Mutations in an antibody Fv directed at a FeoA-like domain

The target, a ferrous iron transporter FeoA-like domain-containing protein from Bacillota, poses a mixed chemical problem. Its site places positively charged arginines beside hydrophobic side chains from two helices and a strand, while the strand's backbone offers hydrogen bonds. A binder has to accommodate all three within a small area.

Target sequence: MKLTDTNSGTQYLVEEIQLELATKRRLESLGMTEGSKIYVMRKKRNGAVIIKIRGTRFALGREIVSGIQVRERTEKRDLT

Starting Fv: VH: QITLKESGPTLVKPTQTLTLTCTVSGFSLTERDVHWIRQPPGKALEWLGVILVDPIIGYNAAFMSRLTITKDNSKNQVVLTMNNMDPVDTATYYCAREGGGTLYFDYWGQGTLVTVSS VL: DIQMTQSPSSLSASVGDRVTITCKASQDIYSKLAWYQQKPGKAPKLLIYDASSRFTGVPDRFSGSGYGTDFTFTISSLQPEDIATYFCQQAGRLPLTFGQGTKLEIK

Predicted complex (target, then binder):
């Protein structure tokens, strides 16, 4: 699901960052990588989202948020 | 020549809002990111936050929602707003330029001492 | 958050002495450490980045080493103009955190 569609007060895992390469690398250097745990703190009416990663809050605008794929924390079992 | 300069009030009362402006020269705010860092008297420096490409802003969670950082690339200005000031927020406030995605600070402003008292 | 513990907190040495200051990170930061010099009433100046790389224009007497959690900053032959506070900064994880500093005096 996109970060746009998340609920406030819930944790997610970053699944994929579908943004321009320079922007993606910058977010990764700041600690937002595939598999990172994020907490969605607030969603604003203009489409911006406030998230927290460890001791840092990030305010992300609509364009950034629309390019980030996340999933709920769910353990997937092997099909063996 | 690369310079950064903090400007704003040097004395604020408790509960008031602090607004500081960092004016940069010798580089573009579209090329390099500027951070805010403070140093309480006799204590370690504290990282406050960074503004990257609008709309990406990072804040130290220790300051909760008291901080707002904005910038105007055409004016070469980065602005820190800090609500609900308290005497413990007395510090020298710096703006500093990040060395190209490294999270190290190659150039600093001279700093401005902000005193919070009645 | 990653805590940076710096020692000693103050140090007195003679001109020509070798000075050593250490920083310990509470978690692995690999080589993501910088050292700064701050003279009284002035802004910090970057000396060492990535644990061991000297910044442009920094004299050869300043050096750094370390990896993981334990880092060392050295002045090989202390000069009178080296009176300052020195502190480390980790860049391995946000929020960025700093050592409390080491005040260096010449006796």
């Amino acid at each position: 699901m996109k970060l746009t569609d998340t609920n406030s007060g819930t944790q997610y895992l970053v699944e994929e960052i579908q943004l321009e390469l320079a922007t993606k690398r910058r977010l990764e250097s700041l600690g937002m990588t595939e598999g990172s745990k994020i907490y969605v703190m607030r969603k604003k009416r203009n489409g911006a989202v406030i998230i927290k990663i460890r001791g840092t809050r990030f305010a992300l605008g609509r364009e950034i948020v629309s390019g980030i794929q996340v999933r709920e924390r769910t353990e997937k079992r092997d099909l063996t | 020549q690369i310079t950064l300069k903090e400007s704003g009030p040097t004395l604020v009362k408790p509960t008031q809002t602090l607004t500081l402006t960092c004016t940069v020269s010798g580089f573009s705010l579209t090329e390099r990111d500027v951070h805010w860092i403070r140093q309480p008297p006799g204590k370690a420096l504290e990282w406050l936050g960074v503004i990257l490409v609008d709309p990406i802003i990072g804040y130290n969670a220790a300051f909760m929602s008291r901080l707002t950082i904005t910038k105007d690339n055409s004016k070469n200005q980065v602005v820190l707003t800090m609500n609900n000031m308290d005497p413990v927020d007395t510090a020298t406030y710096y703006c500093a330029r990040e060395g190209g995605g490294t999270l190290y600070f190659d150039y600093w402003g001279q700093g401005t001492l902000v005193t919070v008292s009645s | 958050d990653i805590q940076m513990t710096q020692s000693p907190s103050s140090l007195s040495a003679s001109v020509g002495d070798r000075v050593t200051i250490t920083c310990k990170a509470s978690q692995d930061i690999y080589s993501k450490l910088a050292w700064y010099q701050q003279k009284p009433g002035k802004a910090p100046k970057l000396l060492i980045y990535d644990a061991s790389s000297r910044f442009t224009g920094v004299p050869d007497r300043f050096s750094g080493s370390g990896y993981g959690t334990d880092f060392t900053f050295t002045i090989s032959s202390l000069q009178p103009e080296d009176i300052a506070t020195y502190f480390c900064q980790q860049a391995g994880r946000l929020p960025l955190t700093f050592g409390q500093g080491t005040k260096l005096e010449i006796k």

HC and LC denote the binder's heavy and light chains, and numbering runs sequentially along each chain. All structures and outcomes described here are computational predictions, and none comes from an experiment.

In the starting design, the HC CDR2 loop and the framework after it run along the target strand, making backbone hydrogen bonds to target Gly55, Arg57, Ala59 and Gly61. HC Asp33 and HC Glu98 pair with target Arg26, and LC CDR3 covers the adjoining surface. Each trial is compared with the parent, meaning the best design up to that point.

Trial 1. HC Asp33 to Phe replaces a residue that forms a salt bridge with target Arg26. The modelled interface deteriorates sharply, and the Fv can no longer be placed with confidence. An aromatic ring probably cannot stand in for the charge pair.

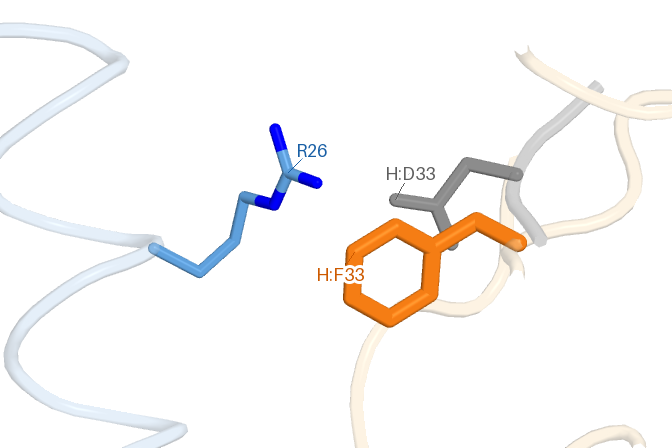
HC Asp33 to Phe beside target Arg26, with the old side chain in gray, the new one in orange and the target in blue. Throughout, dashed lines are the polar contacts of just the one model drawn; the description keeps to bonds found in a majority of the models.

Trial 2. HC Asp33 to Gln puts a neutral amide in place of the same salt bridge partner. A large deterioration follows, leaving no reliable model of the complex. Polarity alone appears insufficient, and both substitutions suggest a need for the charge or compactness of aspartate.

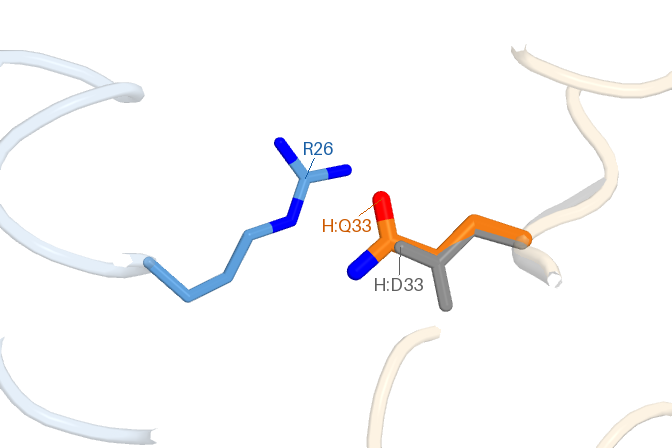
HC Asp33 to Gln, overlaid on the parent's pose, with target Arg26.

Trial 3. HC Gly101 to Tyr adds a ring at a CDR3 position that only grazes target Arg26. The modelled interface becomes much poorer, and its geometry is uncertain. The bulky side chain may crowd the target helix or distort the loop.

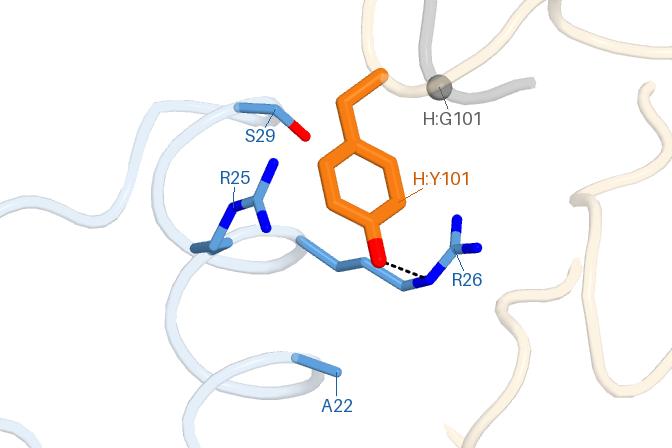
HC Gly101 to Tyr with target Ala22, Arg25, Arg26 and Ser29.

Trial 4. HC Gly101 to Asp introduces an acid where the glycine lies just within reach of target Arg26. Despite the complementary charge, the modelled interface deteriorates severely, and no dependable arrangement emerges. One possibility is that a third carboxylate disturbs the two already gathered around this arginine.

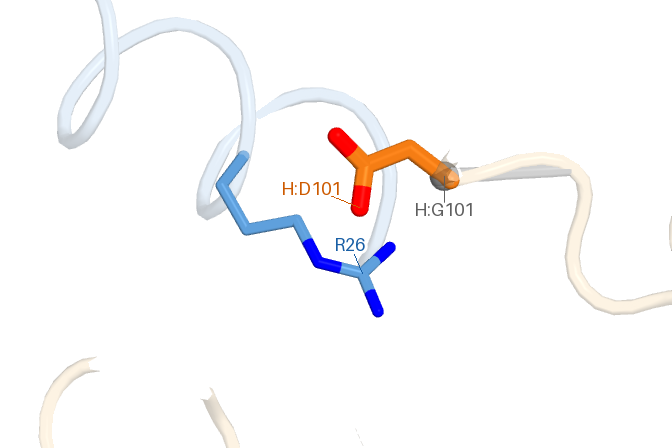
HC Gly101 to Asp, superposed on the parent's pose, with target Arg26.

Trial 5. LC Arg93 to Lys alters a residue that rests against target Arg54, close enough for their like charges to repel. The deterioration is large, and the binding orientation is left unresolved. Lysine preserves the charge conflict, but the contacts do not explain why it fares so much worse than arginine.

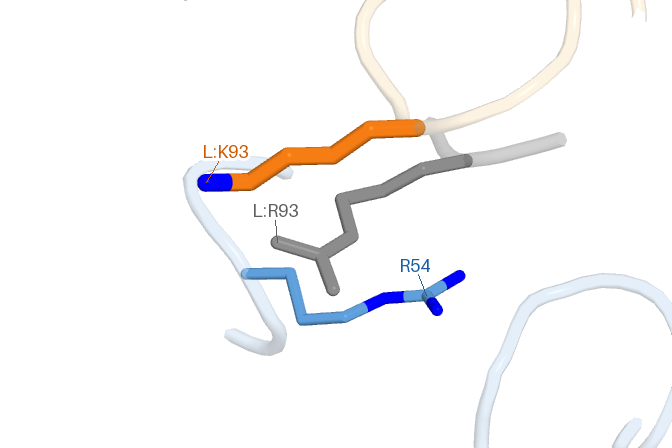
LC Arg93 to Lys next to target Arg54.

Trial 6. HC Gly101 to Phe places a nonpolar ring at the glancing contact with target Arg26. Again the modelled interface deteriorates greatly, with no trustworthy placement. The resemblance to tyrosine suggests that the difficulty lies in the bulk of the ring, with or without a hydroxyl.

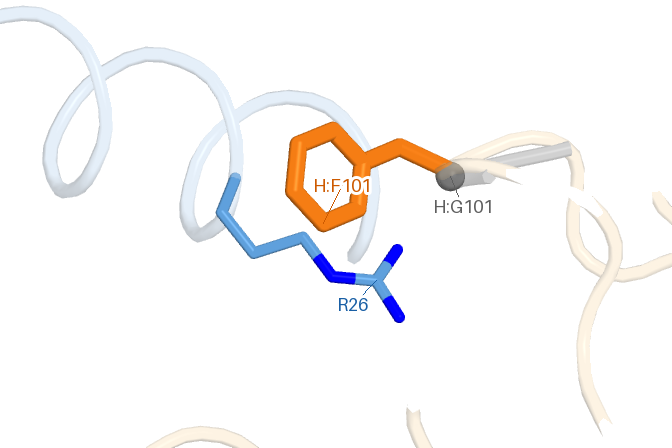
HC Gly101 to Phe, overlaid on the parent's pose, with target Arg26.

Trial 7. HC Leu52 to Ile changes the shape of a side chain lying against target Arg26 and Leu30. Although the two residues are isomers, the modelled interface deteriorates markedly and the complex becomes ill defined. Branching nearer the backbone may spoil a close fit or shift the CDR2 loop.

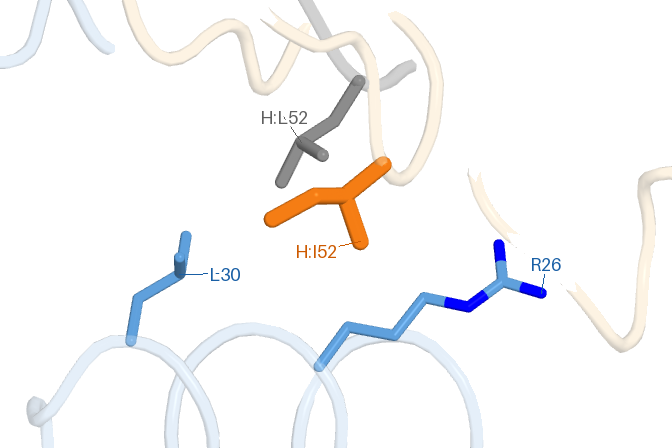
HC Leu52 to Ile with target Arg26 and Leu30.

Trial 8. HC Gly58 to Ala adds a methyl group where the binder only brushes target Thr56, Arg57 and Phe58. The modelled interface improves greatly, and this variant becomes the parent. The methyl sits against target Phe58. Elsewhere, HC Ala61 gains a contact with target Thr56 as HC Trp47 loses one, and HC Leu103 reaches target Leu30. Alanine probably fills a small gap and steadies the segment paired with the target strand.

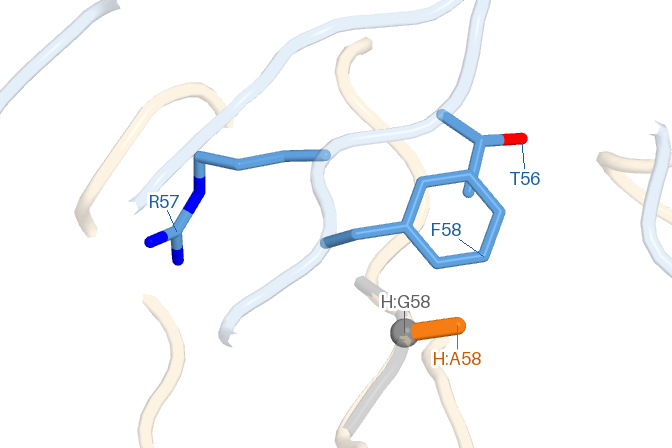
HC Gly58 to Ala with target Thr56, Arg57 and Phe58.

Trial 9. HC Pro55 to Asn is combined with HC Leu103 to Asp. The proline makes a backbone hydrogen bond to target Gly61 and touches Gly61, Glu63 and Ile64, while the leucine meets target Leu30. Together the mutations cause a steep deterioration, and no credible complex is predicted. Both put polar groups at packing contacts, so either could be responsible.

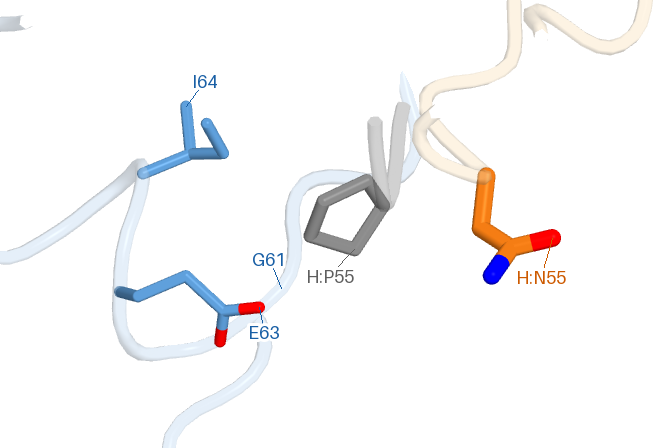
HC Pro55 to Asn, superposed on the parent's pose, with target Gly61, Glu63 and Ile64.

Trial 10. HC Gly101 to Thr installs a small polar side chain at the fringe of target Arg26. The modelled interface is essentially unchanged, and the parent keeps its glycine. Threonine makes no persistent target contact. A modest neutral residue seems tolerable, although this parent carries HC Ala58 and may be more forgiving than the one that received Tyr, Asp and Phe.

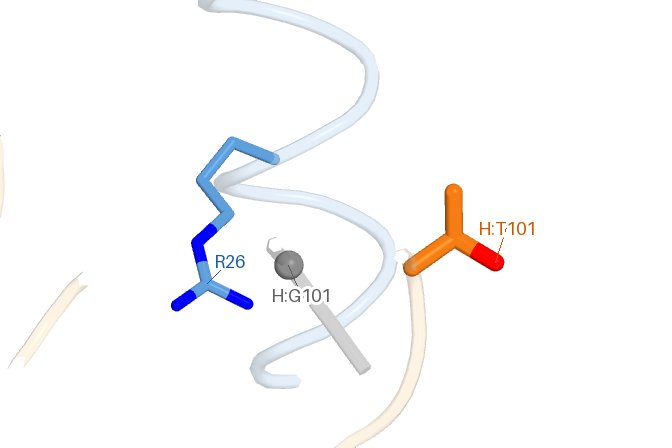
HC Gly101 to Thr with target Arg26.

Trial 11. HC Gly99 to Leu accompanies LC Arg93 to Gln. The glycine has no lasting target contact, and the arginine lies against the like-charged target Arg54. The modelled interface improves, so both mutations are carried forward. LC Gln93 keeps the packing without the repulsion, while HC Leu99 forms no regular contact with the target. Charge relief is a plausible cause, but an effect of leucine on loop shape cannot be separated from it.

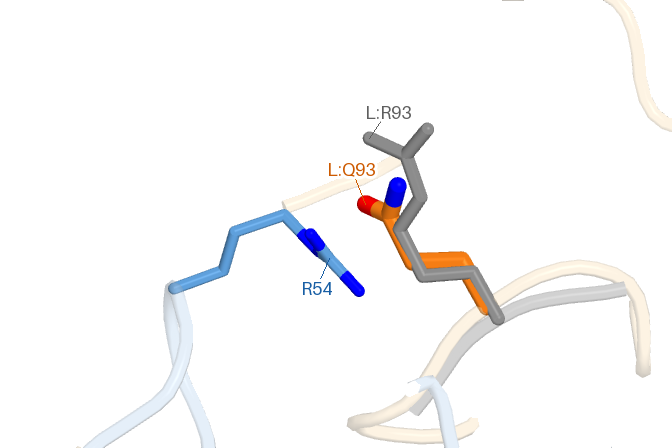
LC Arg93 to Gln next to target Arg54.

Trial 12. HC Asp54 to Ile replaces a residue that, in this parent, touches target Thr23 and hydrogen bonds to it. An improvement in the modelled interface results, making this the new parent. Isoleucine leans on target Arg26, which also gains a hydrogen bond from the HC Gly101 backbone. Packing is lost between HC Pro55 and target Gly61, and between HC Leu103 and target Leu30. The nonpolar side chain may help hold the arginine among its polar partners.

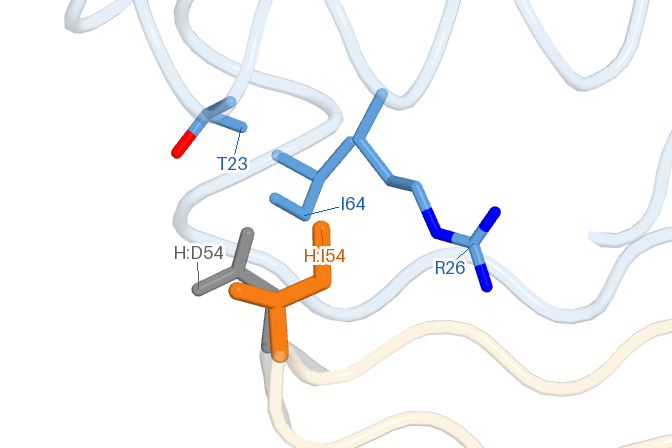
HC Asp54 to Ile with target Thr23, Arg26 and Ile64.

Trial 13. HC Tyr59 to Gln is paired with HC Glu98 to Tyr. The original tyrosine lies along target Arg57 and shares a backbone hydrogen bond with it, and the glutamate forms a salt bridge with target Arg26. The modelled interface deteriorates sharply. HC Gln59 retains only the backbone bond, and HC Tyr98 touches Arg26 without pairing its charge. The HC Gly101 hydrogen bond disappears, though HC Leu52 gains contact with target Leu30. Poorer engagement of two arginines at once probably accounts for the decline.

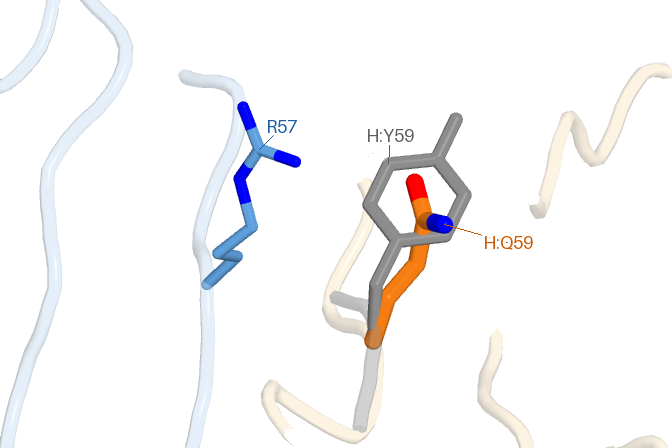
HC Tyr59 to Gln beside target Arg57.

Trial 14. HC Ile57 to Val comes with LC Leu94 to Phe. The isoleucine bonds backbone to backbone with target Ala59, and the leucine nestles among target Leu30, Thr56 and Phe58. The modelled interface is far poorer than the parent's. Both new residues keep the same partners, so the contacts offer no clear explanation. Phenylalanine may fit the patch awkwardly, but the valine could also contribute.

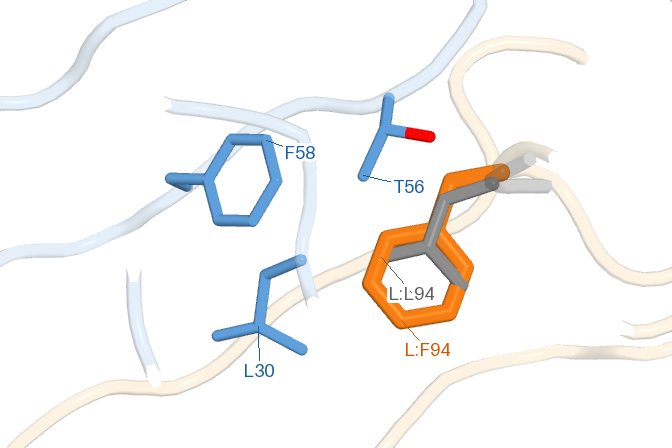
LC Leu94 to Phe with target Leu30, Thr56 and Phe58.

Trial 15. HC Leu103 to Arg changes a side chain that now only skims target Arg26, Ser29 and Leu30. The modelled interface deteriorates. The new arginine contacts target Ser29 and hydrogen bonds to its backbone and side chain, and HC Ile56 picks up target Leu30. However, the added positive charge sits near target Arg26, and that repulsion likely outweighs the gains.

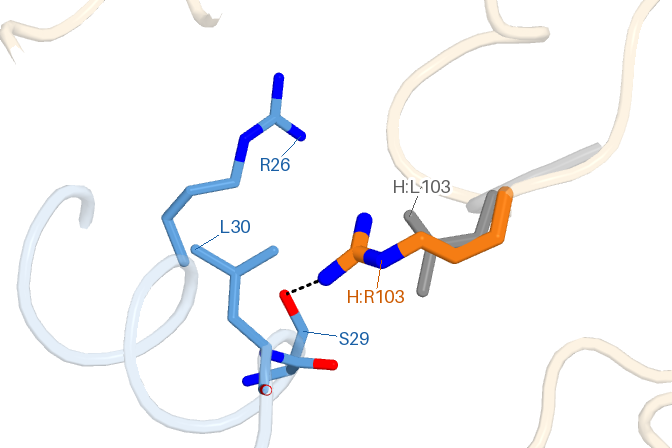
HC Leu103 to Arg with target Arg26, Ser29 and Leu30.

Trial 16. HC Glu98 to Tyr, on its own, replaces one of the acids bridging to target Arg26. Here too the modelled interface deteriorates, though less than in trial 13. The tyrosine scarcely reaches Arg26 and the HC Gly101 hydrogen bond is lost, while HC Leu52 gains target Leu30. The missing salt bridge is the likely cost, and the comparison suggests that HC Tyr59 to Gln adds harm of its own in the double mutant.

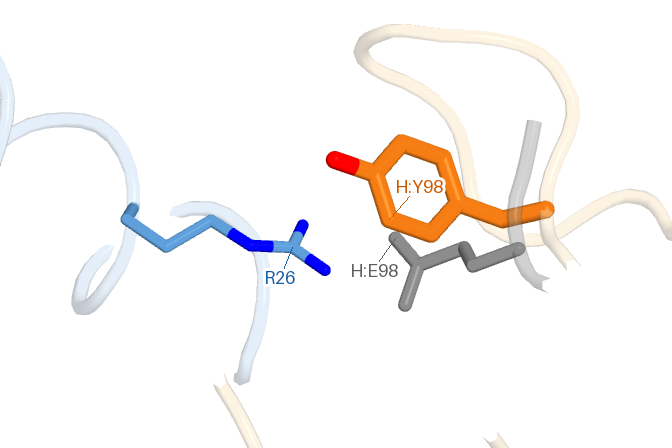
HC Glu98 to Tyr with target Arg26.

The best design overall is that of trial 12, which carries HC Asp54 to Ile, HC Gly58 to Ala, HC Gly99 to Leu and LC Arg93 to Gln. Its modelled interface is confidently predicted and greatly improved over the start.

Final Fv: VH: QITLKESGPTLVKPTQTLTLTCTVSGFSLTERDVHWIRQPPGKALEWLGVILVIPIIAYNAAFMSRLTITKDNSKNQVVLTMNNMDPVDTATYYCARELGGTLYFDYWGQGTLVTVSS VL: DIQMTQSPSSLSASVGDRVTITCKASQDIYSKLAWYQQKPGKAPKLLIYDASSRFTGVPDRFSGSGYGTDFTFTISSLQPEDIATYFCQQAGQLPLTFGQGTKLEIK

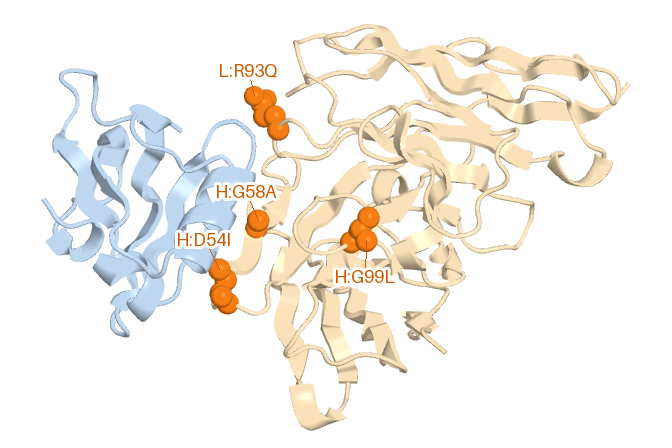
The whole final complex, with the target in pale blue, the binder in pale orange and the side chains that differ from the start as orange spheres.

Against this target, the predictions favor surrounding target Arg26 with acids at HC 33 and 98, leucine at HC 52 and isoleucine at HC 54. They favor backbone pairing with the target strand and its flanking loops through HC 55, 57, 59 and 61, with alanine at HC 58 against target Phe58 and tyrosine at HC 59 along target Arg57. The best model also keeps HC Pro55, HC Ile56 and LC Leu94 on the hydrophobic surface. Neutral glutamine at LC 93 appears to suit target Arg54, although it is tested only alongside HC Leu99. The predictions disfavor removing either acid, placing a positive charge at HC 103 or lysine at LC 93, using isoleucine at HC 52, and putting an aromatic ring or aspartate at HC 101.